Engineer: The target is a DUF6908 domain-containing protein from Sphingobacteriaceae, possibly just one domain of it: MRTLNKESTEMFCLLIEKLNGKQHLKIENEPFMPLVIEKIGEAYDGEALLFSLCHYYKQNGDLMQDPEVCFVFIDGRTGDSSGYEHVQIIPYSFEQANLGIYQVSITFYCGVVEHCDEQMQNDHTVFAEGWLKNILAQGFIQA

The starting design is a 76-residue minibinder: MSEELRRQLIRLLHELIHEVRKARRAGKTSVTFEGEFYVDGERRGLSDTFTSDLSKPLRELDLEKRFREVFERAAR

Here is the predicted structure of the unmutated complex.
Amino acid sequence: MRTLNKESTEMFCLLIEKLNGKQHLKIENEPFMPLVIEKIGEAYDGEALLFSLCHYYKQNGDLMQDPEVCFVFIDGRTGDSSGYEHVQIIPYSFEQANLGIYQVSITFYCGVVEHCDEQMQNDHTVFAEGWLKNILAQGFIQA
Amino acid sequence: MSEELRRQLIRLLHELIHEVRKARRAGKTSVTFEGEFYVDGERRGLSDTFTSDLSKPLRELDLEKRFREVFERAAR
């Protein structure tokens, strides 16, 4: 399983801080599509949290993912919120609604990882790193 | 449960989780899920309605337990 690089990990942690313990946050940042971050579950008895990050656009009144990536979030920080080297973030799914694409690189069963498609999971991590860099450059953290 | 049945259960479970998440985003408290799988080369179908409380996060382990019961009945 490939984790996010340092820069992307810091970026994602800032989004989690912006979520501020809530289950859902929509970030408006014109002219870009709104960005939604959502807590969607947990694994390993709560040691890992599951989040989705999604850009939406509207098509005929329906919300369409463009894209959505889901992440495993393991926060090993012990009192130092800037100790990002202790945070592990693992992308595990990708959806692009206008292309009809939905991919799951990590499956869970009985609250733990069941299977990992190593190549697909690596591709999900590479995509997420580029996407998070764009999210930062577009000003979503300040928005 | 055979390894082949287990793989099909897990595949359908993740499809169900995806559909439930989409339904919740649309403000729906229920979704009817249909799935197909194979037992010894014979095609089987399942269909059931899954509900969720929109005021709480989705609990995937609870959904997994309910789906396992539905799947095992359909596999008999």
């Amino acid at each position: 399983m490939r984790t996010l690089n340092k820069e992307s990990t810091e970026m994602f942690c800032l989004l989690i801080e912006k979520l501020n313990g809530k289950q859902h946050l929509k970030i408006e940042n014109e002219p870009f599509m709104p960005l939604v971050i959502e807590k969607i579950g947990e694994a390993y008895d709560g040691e890992a949290l599951l989040f989705s990050l999604c850009h939406y656009y509207k098509q005929n009144g329906d919300l369409m993912q463009d894209p959505e990536v889901c992440f495993v979030f393991i926060d090993g920080r012990t009192g130092d919120s800037s100790g990002y080297e202790h945070v592990q973030i693992i992308p595990y799914s990708f959806e692009q609604a206008n292309l009809g694409i939905y991919q799951v690189s990590i499956t869970f069963y009985c609250g733990v990882v069941e299977h990992c498609d190593e190549q697909m999971q690596n591709d999900h991590t590479v995509f997420a790193e580029g996407w998070l860099k764009n999210i930062l450059a577009q000003g979503f953290i300040q928005a | 449960m055979s390894e082949e049945l287990r793989r099909q259960l897990i595949r359908l479970l993740h499809e169900l989780i995806h559909e439930v998440r989409k339904a919740r985003r649309a403000g729906k408290t229920s979704v009817t899920f249909e799935g197909e799988f194979y037992v010894d080369g014979e095609r089987r179908g399942l269909s059931d309605t899954f509900t969720s409380d929109l005021s709480k996060p989705l609990r995937e382990l609870d959904l997994e337990k309910r789906f396992r019961e539905v799947f095992e009945r359909a596999a008999r």

Where do they meet?

Analyst: The binder's first helix lies across the target's strands, from Y109 and E114 to the acidic pair E38 and E68. Its second helix touches target Y109 and C110. Every structure and binding effect here is computed, not measured. Each candidate is compared with the template, the best design so far.

Engineer: Take L9I, H18F and R25Y together. Binder L9 packs on target Y109, H18 hydrogen-bonds to E95 and rests on Y102, and R25 binds E38, E68 and Y56. Tell me whether predicted binding is better or worse.

Analyst: Far worse, with no reliable pose. Removing polar partners from the target's glutamates may be responsible, but the three substitutions can't be separated.

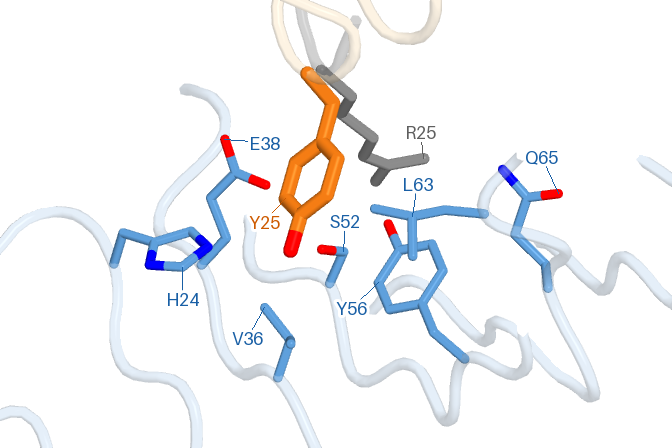
R25Y laid onto the template's pose near target E38 and Y56, with the old side chain gray, the new one orange and target residues blue. The close-ups each come from a single predicted structure, whose polar contacts are dashed; the text goes by what most predictions agree on, which may be fewer bonds.

Engineer: Does combining I10A, E15I and R59S improve binding, or is it a liability? Binder I10 packs against target T107, Y109 and E114; the other two make no lasting contact.

Analyst: It improves predicted binding and becomes the template. A10 touches only target E114, and binder L13 leaves Y109, but R7 reaches H115, H18 packs on E95 and R21 pairs with E38. A smaller side chain may let the helix settle differently, though any of the three could contribute.

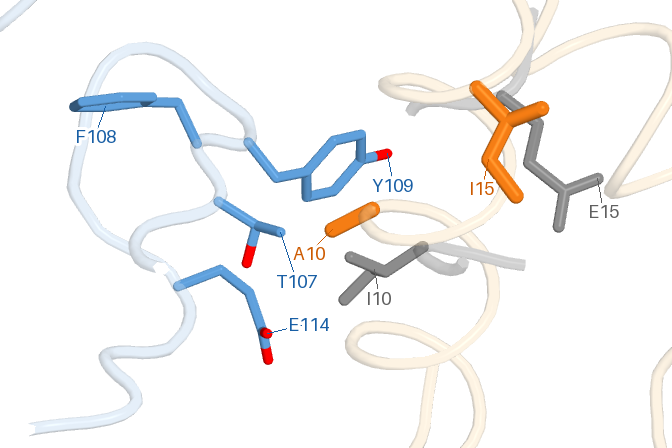
I10A and E15I, with target T107, Y109 and E114.

Engineer: Suppose R7K, H18F and R25Q are introduced. Binder R7 lies against target E114 and H115, H18 against E95 and Y102, and R25 pairs with E68. What happens?

Analyst: Binding would probably weaken sharply, and no convincing complex emerges. Replacing H18 and R25 again removes a hydrogen bond and a salt bridge, which suggests that at least one matters.

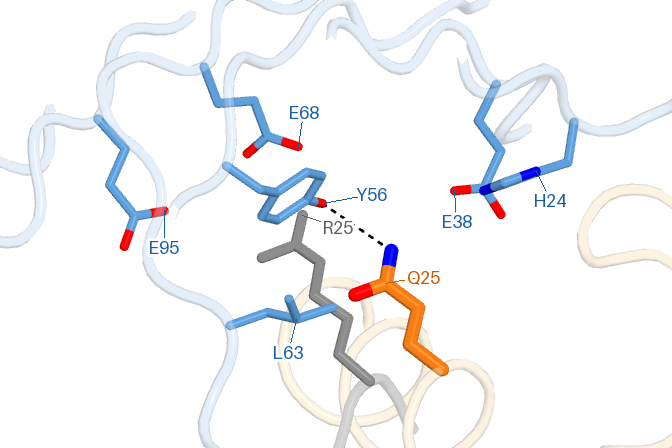
R25Q near target E38, Y56 and E68.

Engineer: Is binding lost with H14E? Binder H14 packs on target T107 and F108 and hydrogen-bonds to the F108 backbone.

Analyst: No, the prediction is a gain, and E14 joins the template. It rests on target V104 instead, while binder E64 stops packing on Y109. These contacts don't explain the improvement.

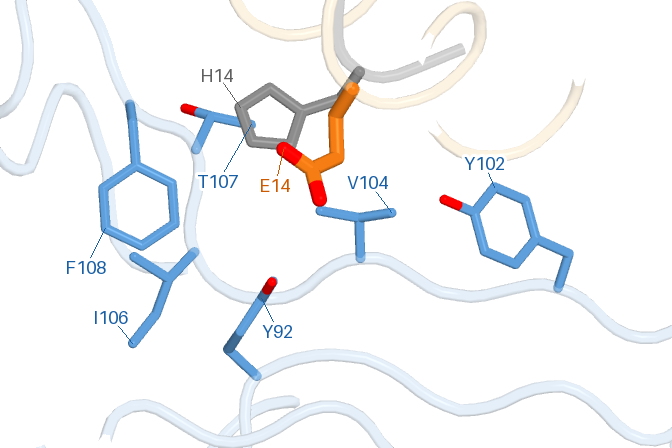
H14E among target V104, T107 and F108.

Engineer: Tell me how R6M, E14Y and R68Y compare with the template. Binder R6 packs on target Y109 and E114, E14 on V104, and R68 grazes Y109 and C110.

Analyst: Far worse in the prediction, without a dependable pose. Tyrosine might crowd position 14, and methionine has no charge to complement target E114, but neither effect is isolated.

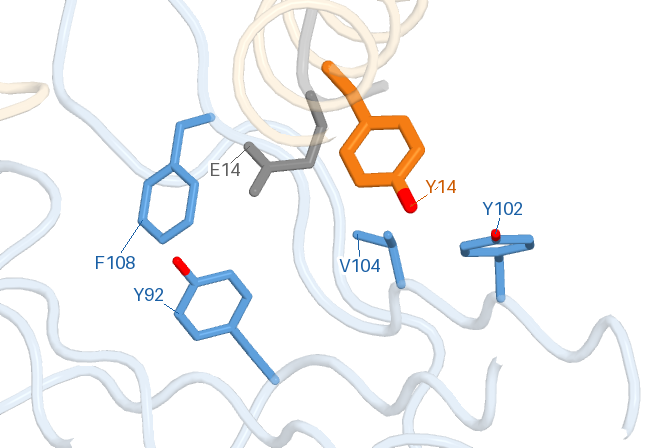
E14Y near target Y92, Y102 and V104.

Engineer: Do L9I, R21K and R68Y help or hurt? Binder L9 touches target Y109, and R68 brushes Y109 and C110. R21 forms salt bridges with E38 and E68, packs on I40 and hydrogen-bonds to S52.

Analyst: They're a predicted liability. Binder I9 keeps target Y109, and Y68 packs on Y109 and C110, bonding to the C110 backbone as E64 lets go. K21, however, retains only target E68. Lysine may be unable to replace arginine's broad, branched tip, although contacts shift elsewhere too.

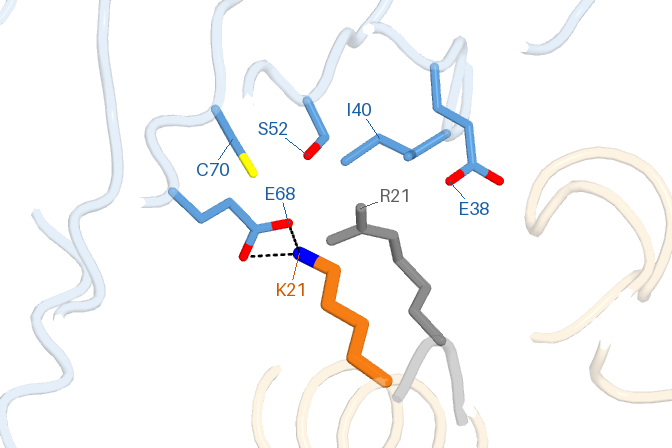
R21K near target E38, I40, S52 and E68.

Engineer: Suppose we make R24K, on the first helix, where the arginine has no consistent target contact. What follows?

Analyst: Probably little change in binding. The lysine finds no steady partner either and keeps the charge. The template retains R24.

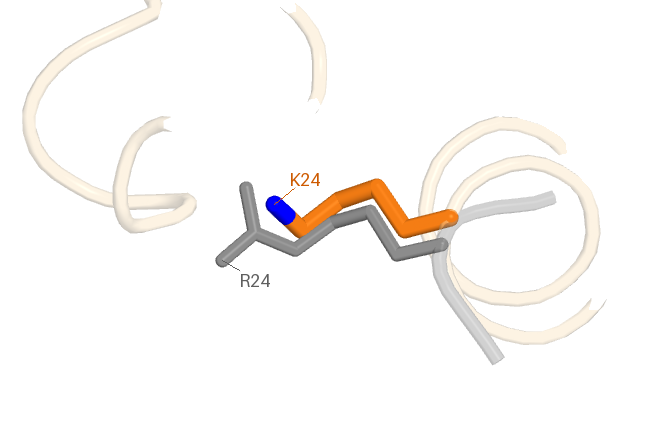
R24K, with no target residue close enough to draw.

Engineer: Is binding lost with K22Y? Binder K22 forms a salt bridge with target E95.

Analyst: Yes, predicted binding declines. Tyrosine only skims target Q65, and binder R21 loses its bridge to E38. A neutral ring seems a poor trade for a positive charge beside this acidic surface.

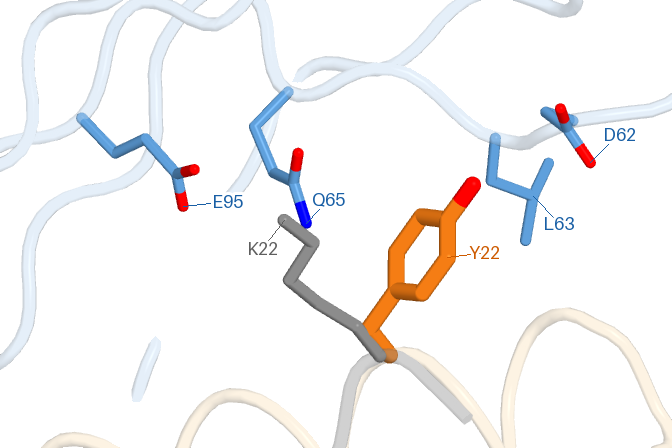
K22Y near target Q65 and E95.

Engineer: Tell me whether L9F, E42G and E60N leave binding better or worse. Binder L9 sits on target Y109, while E42, in a strand, and E60, in the second helix, have no regular partner.

Analyst: Far better, as modelled, so all three enter the template. Binder F9 packs on target Y109, N60 hydrogen-bonds to the I40 backbone, and L61 gains contact with C110, although R21 gives up E38 and S52. Aromatic packing, the new bond and less negative charge facing an acidic target could each help; none can be credited alone.

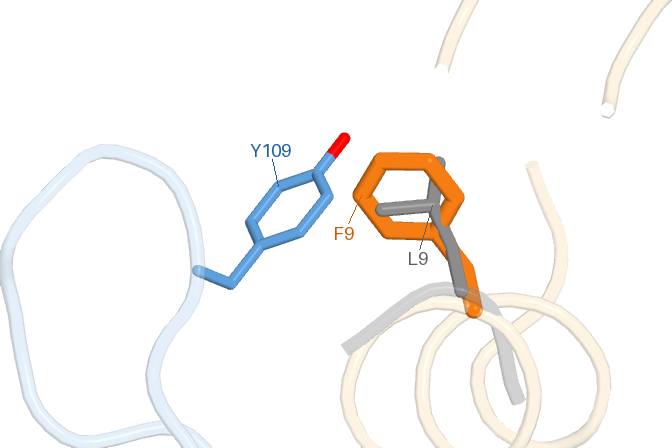
L9F beside target Y109.

Engineer: Is R68F an improvement or a liability? Binder R68 only lightly touches target Y109 and C110.

Analyst: Neither; it's predicted to be neutral, and R68 stays. The phenylalanine makes no stable contact, while binder M1 picks up target Y109. Position 68 appears peripheral.

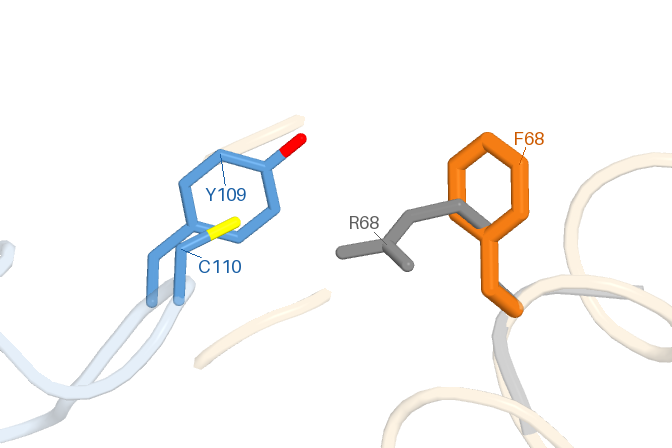
R68F near target Y109 and C110.

Engineer: Suppose R7H is introduced. Binder R7 packs on target E114 and H115, with a salt bridge to the first and a hydrogen bond to the second. What happens?

Analyst: Little change in binding is expected, so the template stands. Histidine packs on both and hydrogen-bonds to E114, apparently enough to replace the salt bridge.

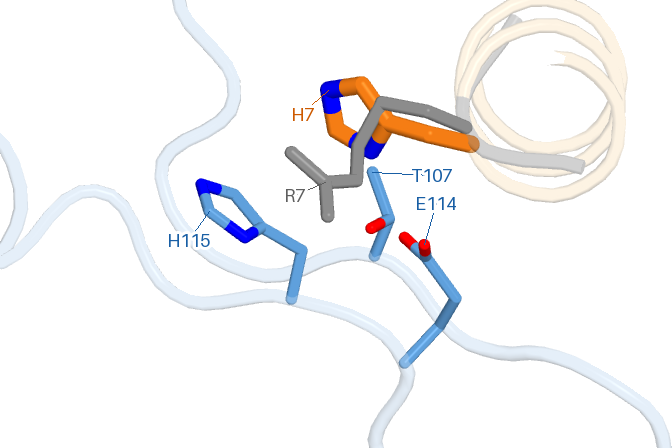
R7H beside target E114 and H115.

Engineer: Is binding lost with R21Y, L61S and E64V? Binder R21 contacts target I40 and E68, L61 packs on C110, and E64 hydrogen-bonds to the C110 backbone.

Analyst: Yes, predicted binding falls steeply, and the placement becomes uncertain. Giving up a charge, a hydrophobic contact and a hydrogen-bonding group probably loosens both helices at once.

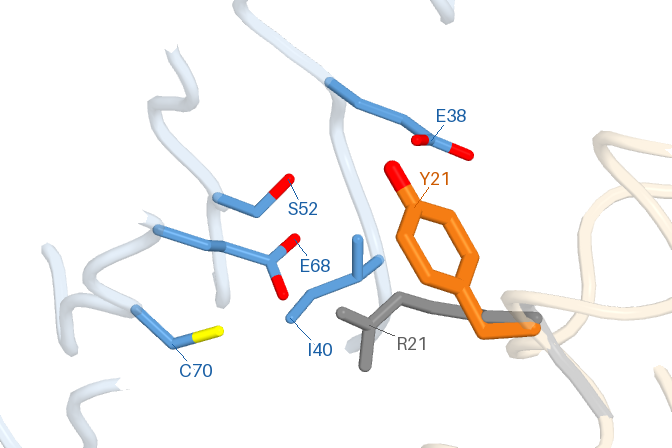
R21Y laid onto the template's pose near target E38, I40 and E68.

Engineer: Tell me how E14Y, I15K and R68L fare. Binder E14 rests on target V104, I15 grazes Y102, and R68 grazes Y109 and C110.

Analyst: Predicted binding is far worse, with no credible pose. E14Y now appears in two such candidates with different companions, making it a suspect, though not a proven cause.

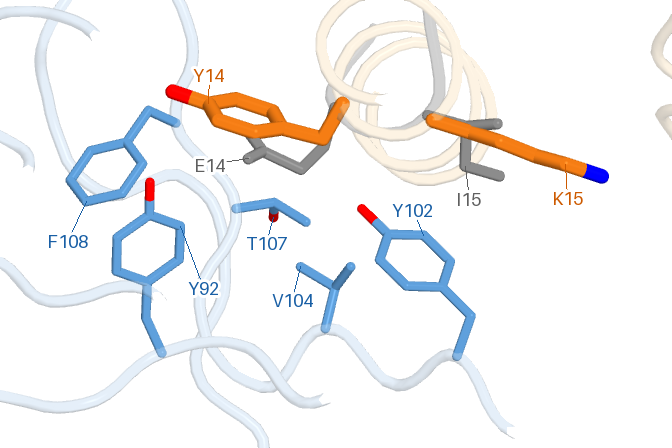
E14Y and I15K near target Y102, V104 and F108.

Engineer: Do R6K, E14H and N60H improve binding or impair it? Binder R6 packs on target Y109 and forms a salt bridge with E114, E14 touches V104, and N60 bonds to the I40 backbone.

Analyst: They're a large predicted liability. Binder H14 touches target V104 and regains T107 and F108, and H60 keeps the backbone bond while packing on I40 and G41. But K6 loses target E114, R7 its packing on H115, K22 its bridge to E95, and L61 its hold on C110. Those losses may outweigh the additions, and histidine at 14 has already ranked below glutamate.

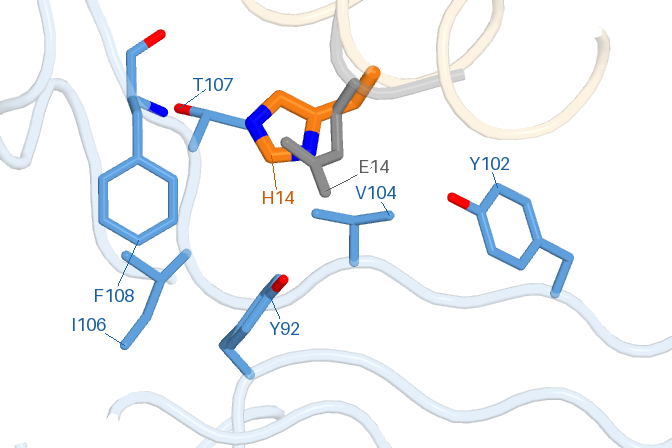
E14H among target V104, T107 and F108.

Engineer: Suppose R11N, N60S and E64K go in. Binder R11 brushes target V104 and T107, while N60 and E64 bond to the backbones of I40 and C110, respectively. What then?

Analyst: Binding would probably weaken greatly, and no pose is trustworthy. Serine may be too short to reach, and lysine cannot accept hydrogen bonds as glutamate does, so the second helix could lose both attachments.

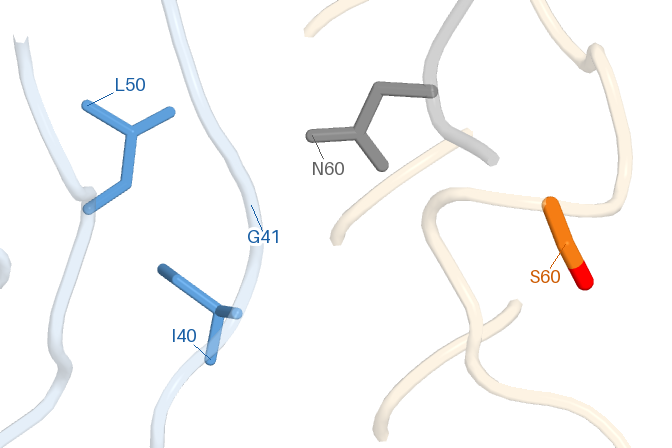
N60S laid onto the template's pose near target I40, G41 and L50.

Engineer: Is binding lost with E14R, replacing the glutamate that packs on target V104?

Analyst: Yes, this substitution alone brings a severe predicted decline, leaving no reliable complex. Arginine may be too large for this spot among the target's aromatic residues, which would fit the histidine and tyrosine results too. Charge could also matter.

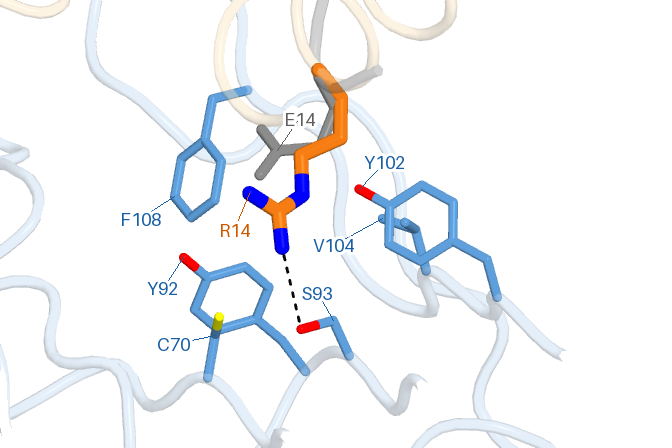
E14R near target Y92, Y102, V104 and F108.

Engineer: Which design is best overall?

Analyst: The template carrying L9F, I10A, H14E, E15I, E42G, R59S and E60N. It has a confidently modelled interface and far better predicted binding than the start: MSEELRRQFARLLEILIHEVRKARRAGKTSVTFEGEFYVDGGRRGLSDTFTSDLSKPLSNLDLEKRFREVFERAAR

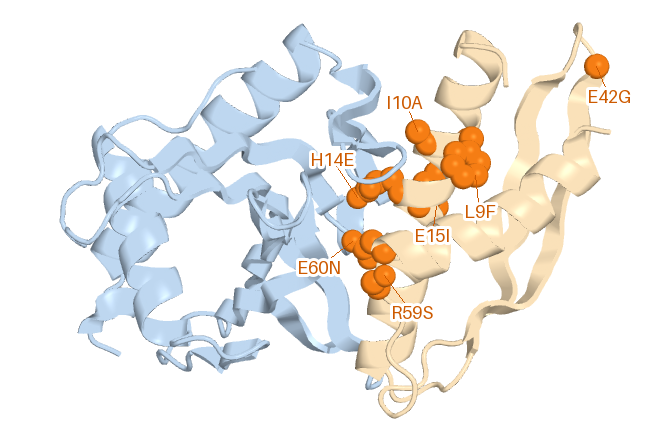
The final complex, target pale blue and binder pale orange, with side chains that differ from the start as orange spheres.

Engineer: What does this target want from a binder?

Analyst: The predictions favor positive and polar side chains on the first helix, facing the target's glutamates. Binder R6 and R7 engage target E114, with histidine also tolerated at 7. H18 and K22 meet E95, R21 pairs with E68, and R25 holds E38, E68 and Y56.

Between these groups, they favor glutamate at binder position 14, against target V104. Alanine at 10 and phenylalanine at 9, the latter on target Y109, also feature, though each arrives with other substitutions. On the second helix, binder N60 and E64 supply hydrogen bonds to the target backbone at I40 and C110, and L61 adds hydrophobic packing. Binder positions 24 and 68 seem to contribute little.

The clearest things to avoid are arginine at 14 and tyrosine at 22. Combined substitutions also argue against rings at 14, replacing H18 or arginines 6, 21 and 25, and stripping the second helix of its contacts.